Client: The target is a YCII-related domain-containing protein from Rhodobacterales, or possibly one domain of it: MTQFLVIYKAAASAAPEAPEDQQAAMAAWGAWMEKVGTHLADPGNPIGKSWTVTASGAAPGGNALPIMGYTILEADSIEAACQLVEGNPMLSDPLAEIEVAPIVPIEM

The starting binder is this nanobody: EVQLVESGGGLVQPGRSLTLSCAASGFNITNSYFGWYRQAPGKQRELVAAIAVYDTTYADSVKGRFTISRDNAKNSIYLQMNSLRPEDTALYYCARLLIGFRGGVKRYWGQGTQVTVSS

In silico complex, binder last:
């Protein structure tokens, strides 16, 4: 299997609101992670506000759509990896984007 | 334009049933998450039931009496309320739930529909 970096991008999001809302969000993510099963190599972490560094220096702000978090999946192809992302809770946000890219190991 | 319009509320006697409907427009509900919330006078708005792509969740106070469902062909979400009690009296809201990364929920509300269970 190949590993795939899965990058979750969205404009939003607020901190958790009420305990009931937080519970629903955690349940949705738990259900997706259970469906993905052993294909979930790394459940990842939230990502804070990014900065951009160029030859002329560093400034706050990243791409137009901020990175919210990441996961790492294992799958036999990019098509299979994208299929695993179907039903992911972030797709509930019509402005969210999930980028999936193969991790290319450097052999030494 | 995204809209949620609730209907089906009314005045009912204890022990009876009502079905609430939430008609969505401006988007396809297939991959969307929804919740029914309620707010009784003087109380905070609370989640009653939620429907995800794979499962449903219920508040303990309504478990076994209320059923949330969706009809993707009609672009609608429903709340079947059985064995209604006076404490179910509230303004009921449908909400589209936008789930953030492993937490965080943004909610887009309808206008609400009143359910009154009078003794």
């Amino acid at each position: 299997m190949t590993q795939f970096l899965v990058i979750y991008k969205a404009a939003a999001s607020a901190a958790p609101e009420a305990p009931e809302d937080q519970q629903a969000a955690m349940a949705a993510w738990g259900a997706w992670m259970e469906k993905v099963g052993t294909h979930l190599a790394d459940p990842g972490n939230p990502i804070g506000k990014s900065w951009t560094v160029t030859a002329s220096g560093a400034a706050p702000g990243g791409n137009a759509l901020p990175i919210m978090g990441y996961t790492i999946l294992e799958a036999d192809s990019i098509e299979a990896a994208c299929q695993l992302v179907e039903g992911n809770p972030m797709l509930s946000d019509p402005l969210a984007e999930i980028e999936v890219a193969p991790i290319v190991p450097i052999e030494m | 334009e995204v809209q949620l319009v609730e209907s089906g509320g009314g005045l009912v006697q204890p022990g009876r049933s009502l079905t609430l409907s939430c008609a969505a427009s401006g988007f396809n509900i297939t991959n969307s998450y929804f919740g029914w919330y309620r707010q009784a006078p003087g109380k905070q708005r609370e989640l009653v039931a939620a429907i995800a792509v794979y499962d449903t969740t219920y508040a303990d106070s309504v478990k076994g009496r209320f059923t949330i469902s969706r009809d993707n062909a009609k672009n609608s979400i429903y709340l079947q309320m059985n064995s209604l009690r006076p404490e179910d009296t509230a303004l009921y809201y449908c909400a589209r739930l936008l789930i953030g990364f492993r937490g965080g929920v943004k909610r887009y509300w309808g206008q609400g529909t009143q359910v009154t269970v009078s003794s």

What is the site like?

Consultant: It is largely helical. One stretch of the target runs from acidic Glu20 and Asp21 through several alanines to Trp29, Trp32 and Lys35. Another runs from Glu86 to Pro94. The site also includes the Pro43 to Pro46 loop and strand residues Tyr8 and Met68 to Tyr70. Numbering is sequential along each chain, with no antibody scheme. None of these binders has been made or assayed, so every structure and outcome is a prediction.

Client: What do Leu98→Val and Phe101→His do in the binder's CDR3?

Consultant: The starting design has no reliable placement on the target, so neither old residue has assignable contacts. The pair is predicted to bind worse. The variant cannot be placed either, which leaves the cause open, and the start remains the working design.

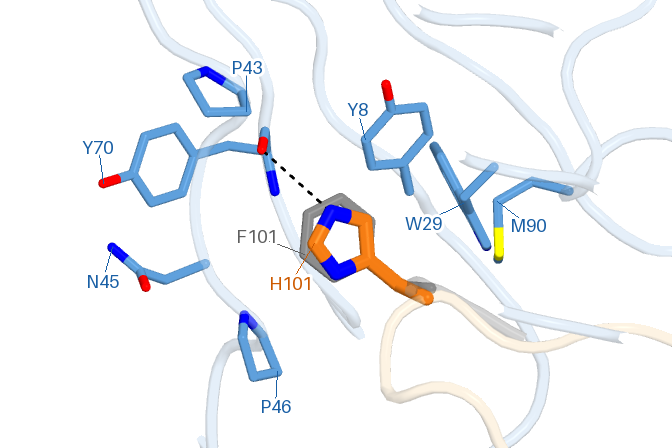
Phe101→His is shown near target Tyr8, Trp29 and Asn45, with the old side chain gray, the new one orange and target residues blue. In every panel, a dashed line is a polar contact in that particular model; the text goes by what most predictions agree on, which may be fewer bonds.

Client: How about Ile99→Phe with Arg102→Ser, in the same loop?

Consultant: The old contacts are again unknown. Computed binding goes down, and both are dropped. One adds bulk and the other removes a charge, but without a dependable structure I cannot blame either.

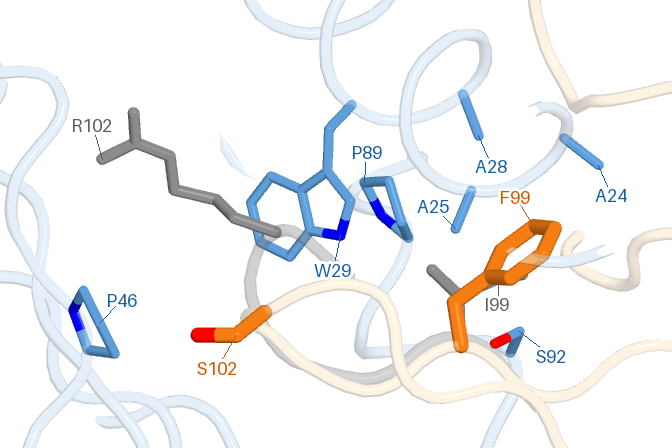
Ile99→Phe and Arg102→Ser appear with target Ala25, Trp29, Pro46 and Pro89.

Client: And Arg102→Lys with Gly103→Tyr?

Consultant: Neither CDR3 residue has defined partners. The predicted effect is neutral, so the start stays. The charge is preserved and a flexible glycine gives way to a ring, but the binding mode remains uncertain.

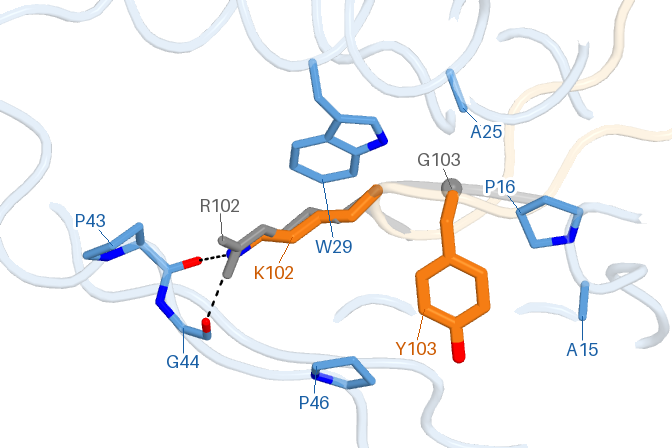
Arg102→Lys and Gly103→Tyr are drawn with target Pro16, Trp29, Pro43 and Gly44.

Client: What about Tyr54→Phe in CDR2, together with Gly103→Ala?

Consultant: I cannot say what either old residue touches. Computed binding is about level. Removing a hydroxyl and adding a methyl still gives no trustworthy placement, and neither substitution is kept.

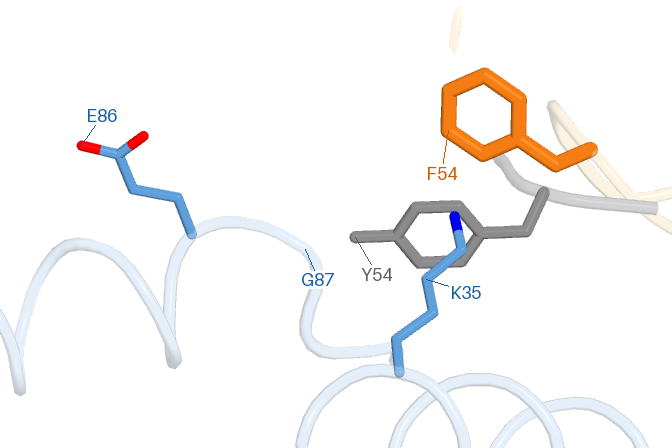
Tyr54→Phe is shown with target Lys35, Glu86 and Gly87.

Client: What does Gly100→Ile do alone?

Consultant: This CDR3 glycine also lacks assignable contacts. The predicted effect is negative, so glycine stays. A branched side chain might crowd or stiffen the loop, though there is no reliable complex to confirm that.

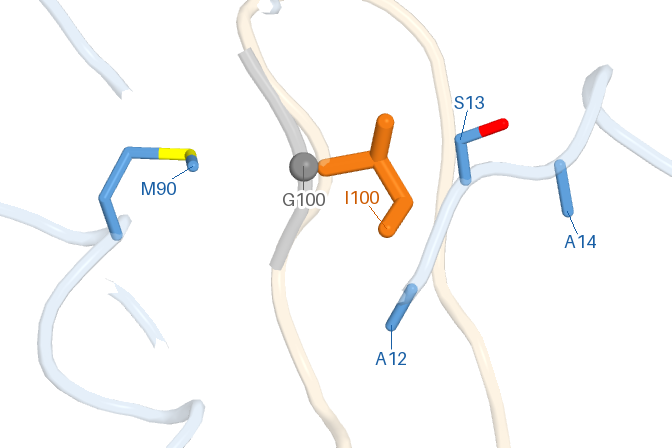
Gly100→Ile appears with target Ala12, Ser13, Ala14 and Met90.

Client: How does the round pairing Asp55→Ser in CDR2 with Phe101→Tyr in CDR3 go?

Consultant: Both old residues lack defined partners. This variant is predicted to bind better and becomes the working design, now with a clear placement. Its Tyr101 lies against target Tyr8, Trp29, Asn45, Pro46, Met68 and Gly69, and hydrogen-bonds to the Asn45 backbone. Its Ser55 only grazes target Ala27, Ala28 and Ala31.

Tyrosine plausibly suits a nonpolar pocket edged with polar backbone groups, while losing aspartate may spare a charge an awkward position beside alanines. The two arrive together, so neither gets sole credit.

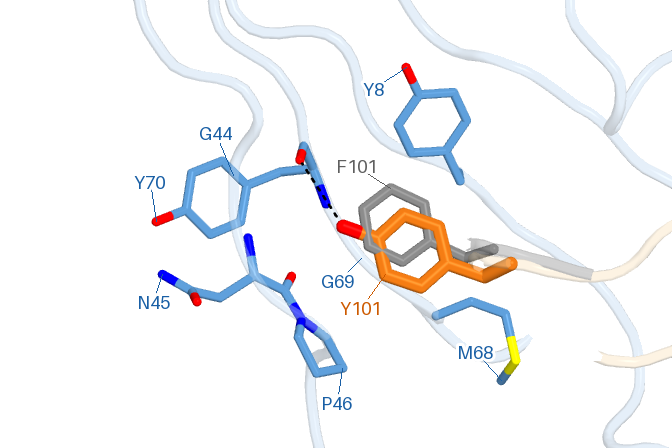
Phe101→Tyr is drawn among target Tyr8, Asn45, Pro46, Met68 and Tyr70.

Client: On that design, what does Leu98→Phe do?

Consultant: The binder's Leu98 rests against target Asp93 and Pro94. Computed binding hardly moves, and leucine stays. Phenylalanine meets the same residues, so its larger ring apparently finds nothing extra to cover. A new hydrogen bond from binder Tyr54 to target Lys35 brings no evident net benefit.

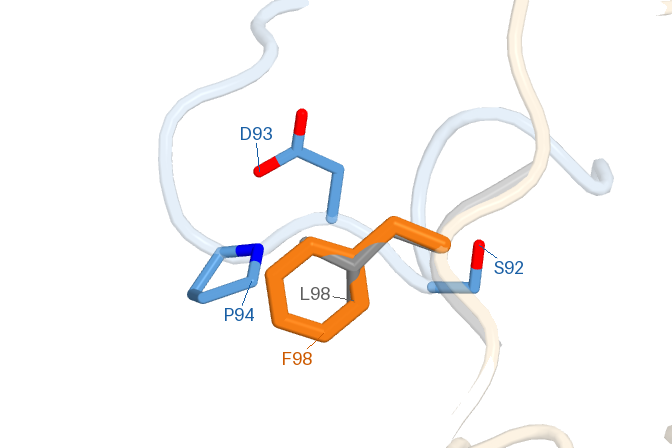
Leu98→Phe is shown with target Ser92, Asp93 and Pro94.

Client: What about Ser32→Ala in CDR1?

Consultant: Ser32 makes no consistent contact with the target. The predicted effect is neutral, and serine is retained. Alanine makes no steady contact either, suggesting that this hydroxyl matters little to the interface.

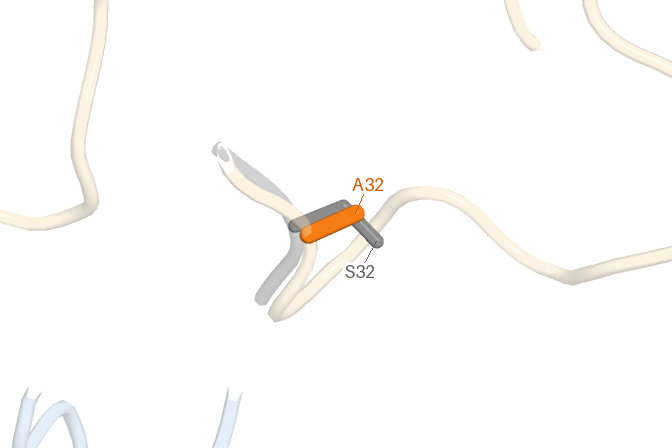
Ser32→Ala is shown with no target residue close enough to draw.

Client: And Ser55→Ala?

Consultant: The binder's Ser55 brushes target Ala27, Ala28 and Ala31. The variant is predicted to bind about as well, so serine stays. Alanine just reaches Ala27 and Ala31, and either small, uncharged side chain seems acceptable at so light a contact.

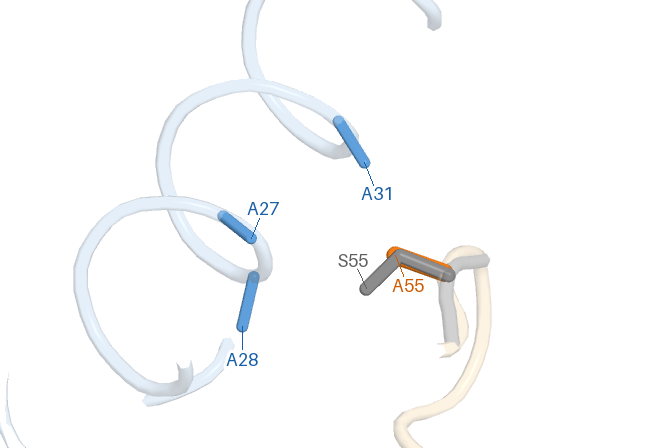
Ser55→Ala appears with target Ala27, Ala28 and Ala31.

Client: What happens with Arg107→Tyr, toward the end of CDR3?

Consultant: Arg107 lies against target Asp21 and forms a salt bridge with it. Computed binding goes down sharply, and the substitution is discarded. With tyrosine, the binder no longer has a reliable placement. A neutral ring cannot replace the charge pairing, which probably helps hold the nanobody in position.

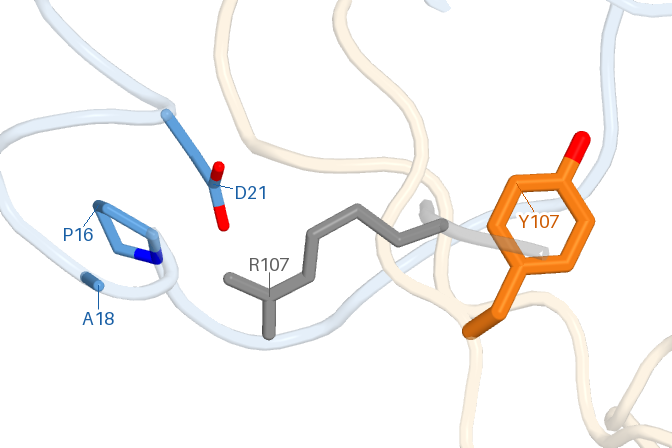
Arg107→Tyr is drawn with target Pro16, Ala18 and Asp21.

Client: What about Arg107→Lys?

Consultant: We begin from the same arginine, bridged to target Asp21. The predicted effect is strongly positive, and Lys107 enters the working design. Lysine keeps the salt bridge without arginine's close packing. Elsewhere, binder Tyr101 gains a hydrogen bond to the target's Pro43 backbone and contact with Tyr70, while binder Arg102 meets target Met33.

My inference is that the slimmer cation satisfies Asp21 while letting CDR3 settle more favorably. Even a conservative substitution can alter contacts several residues away.

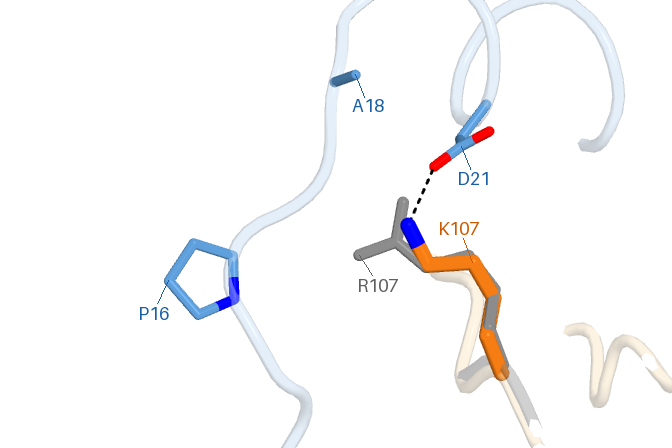
Arg107→Lys is shown with target Pro16, Ala18 and Asp21.

Client: How do Tyr54→Asn and Tyr101→Phe fare together?

Consultant: The binder's Tyr54 contacts target Ala31, Trp32, Lys35 and Gly87, and hydrogen-bonds to the Glu86 backbone. Its Tyr101 occupies the pocket by target Tyr8 and Trp29, bonding to the backbone at Pro43, Asn45 and Tyr70. The pair is predicted to bind far worse, so both tyrosines stay.

Asn54 has no lasting target contact, and Phe101 still fills the pocket but cannot make those hydrogen bonds. Binder Val53 also loses target Gly87, and binder Gly104 loses a backbone hydrogen bond to target Glu17. Both the missing ring at 54 and the missing hydroxyl at 101 could matter, but this round cannot separate them.

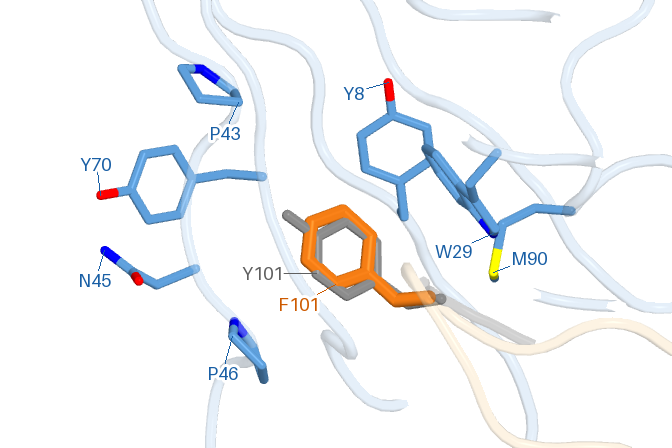
Tyr101→Phe appears among target Tyr8, Trp29, Pro43, Asn45 and Tyr70.

Client: What does Ile99→Val do?

Consultant: Ile99 touches target Ala25 and Pro89, and its backbone hydrogen-bonds to Ser92. Computed binding is essentially unchanged, and isoleucine remains. Valine preserves all these interactions, so the extra carbon looks dispensable.

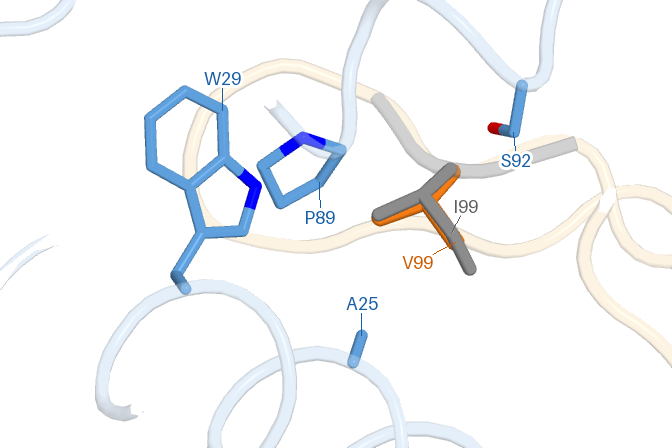
Ile99→Val is drawn with target Ala25, Trp29, Pro89 and Ser92.

Client: And Tyr33→Val in CDR1?

Consultant: Tyr33 sits against target Ala28, Pro89 and Ser92, with a hydrogen bond to the Gly87 backbone. Computed binding goes up, and Val33 is carried forward. Valine touches only Ser92, and binder Tyr101 loses its packing against target Tyr70, so the contacts do not explain the gain. Perhaps the large ring is an uncomfortable fit here.

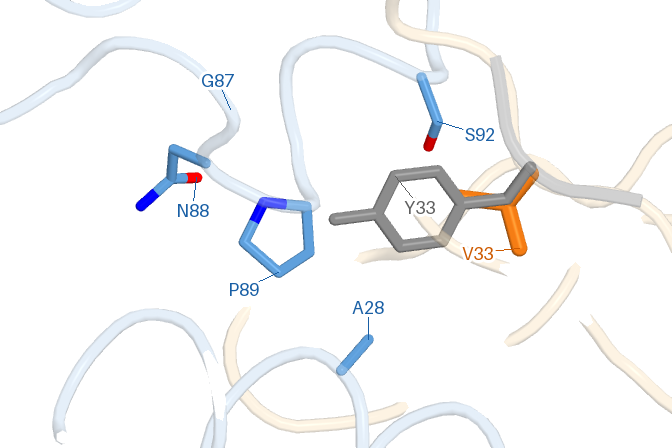
Tyr33→Val is shown with target Ala28, Gly87, Pro89 and Ser92.

Client: How about Arg102→Met?

Consultant: The binder's Arg102 hydrogen-bonds to the target backbone at Pro43 and Gly44. The predicted effect is neutral, and arginine stays. Methionine instead leans on target Trp29 and Met33, while binder Tyr101 loses its bond to the Tyr70 backbone. Added nonpolar contact may roughly offset the lost hydrogen bonds.

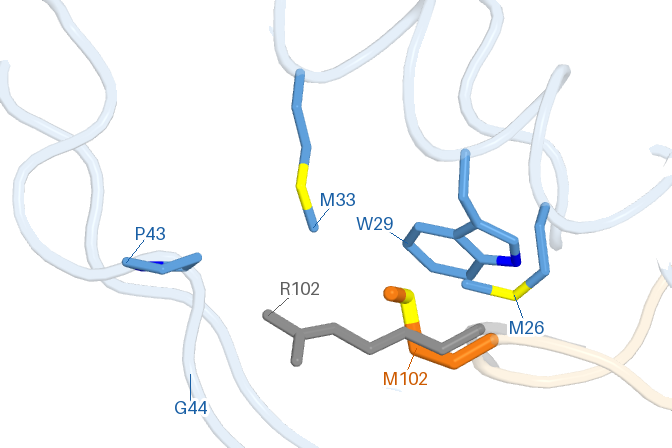
Arg102→Met appears with target Trp29, Met33, Pro43 and Gly44.

Client: What comes of Val33→Phe with Val53→His?

Consultant: Val33 contacts target Ser92, and Val53, in CDR2, contacts target Gly87. The variant is predicted to bind worse, so both valines remain. Phe33 reaches Ala28, Pro89 and Ser92, much as tyrosine does, and His53 still meets Gly87. That fits the idea that a ring is unwelcome at 33, although the more polar histidine could equally be responsible.

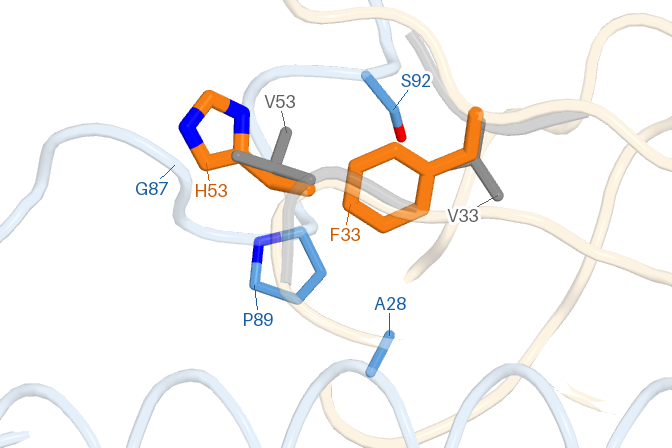
Val33→Phe and Val53→His are drawn with target Ala28, Gly87, Pro89 and Ser92.

Client: What about Ile99→Met?

Consultant: Isoleucine still lies against target Ala25 and Pro89, with its backbone bonded to Ser92. Computed binding holds steady, and the working design is unchanged. Methionine keeps those interactions and extends to target Ala24 and Ala28. Since valine is also tolerated, the shared contacts and backbone bond probably matter more than reach.

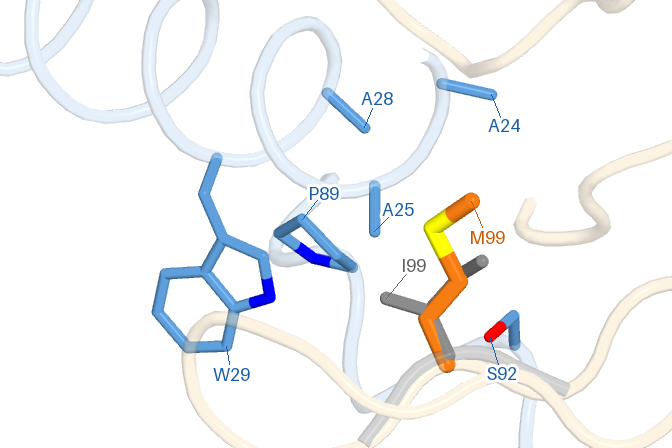
Ile99→Met is shown with target Ala24, Ala25, Ala28, Pro89 and Ser92.

Client: And Thr57→Met in CDR2?

Consultant: Thr57 only skims target Ala24 and Ala27. The variant is predicted to bind about the same and is not adopted. Methionine makes fuller contact with target Gln23 and Ala24, and binder Lys107 now packs against Asp21. Contact at the rim may stay too exposed to contribute much.

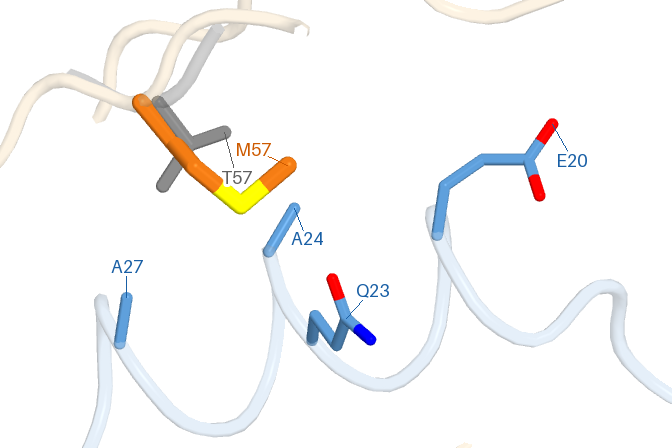
Thr57→Met appears with target Glu20, Gln23, Ala24 and Ala27.

Client: What does Leu98→His do?

Consultant: Leucine covers target Asp93 and Pro94, as before. The predicted effect is neutral, so it stays. Histidine touches both and adds Ser92. Taken with phenylalanine, this suggests a position that accepts fairly large side chains of differing polarity.

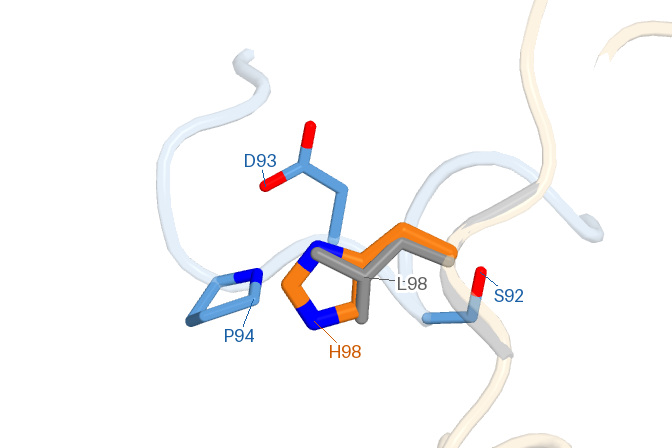
Leu98→His is drawn with target Ser92, Asp93 and Pro94.

Client: Which design ranks best overall?

Consultant: It carries Tyr33→Val, Asp55→Ser, Phe101→Tyr and Arg107→Lys. It is predicted to bind far better than the start, with a confidently modelled interface. Its sequence is: EVQLVESGGGLVQPGRSLTLSCAASGFNITNSVFGWYRQAPGKQRELVAAIAVYSTTYADSVKGRFTISRDNAKNSIYLQMNSLRPEDTALYYCARLLIGYRGGVKKYWGQGTQVTVSS

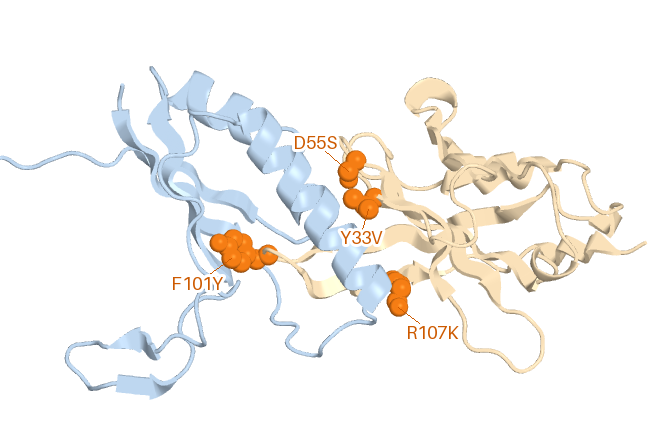
The whole final complex is shown with the target pale blue, the binder pale orange and the side chains that differ from the start as orange spheres.

Client: So what does this target want from a binder?

Consultant: The predictions favor an interface led by CDR3. The clearest preference is a positive charge at binder position 107, facing target Asp21, with lysine well ahead of arginine. They also favor tyrosine at 101, in the pocket by target Tyr8 and Trp29, and an aromatic residue at 54, against target Trp32 and Lys35. Tyrosine combines packing with hydrogen bonds to the target backbone in both places, though the evidence comes from paired substitutions.

At binder position 33 the predictions prefer compact valine to tyrosine, and at 55 small, uncharged serine or alanine serves. Position 99 accepts several nonpolar side chains while its backbone bonds to target Ser92, and positions 32, 57, 98 and 102 show some latitude. The binder's framework contributes as well, with Tyr37 hydrogen-bonded to target Asp21 and Leu47 against Glu20.

The predictions argue most strongly against replacing the cation at 107 with a neutral ring, or removing the ring at 54 together with the hydroxyl at 101. More tentatively, they disfavor aromatic bulk at 33 and a branched residue in place of Gly100, whose backbone bonds to target Trp29 in the final model. Simply touching more of this target does not reliably raise computed binding.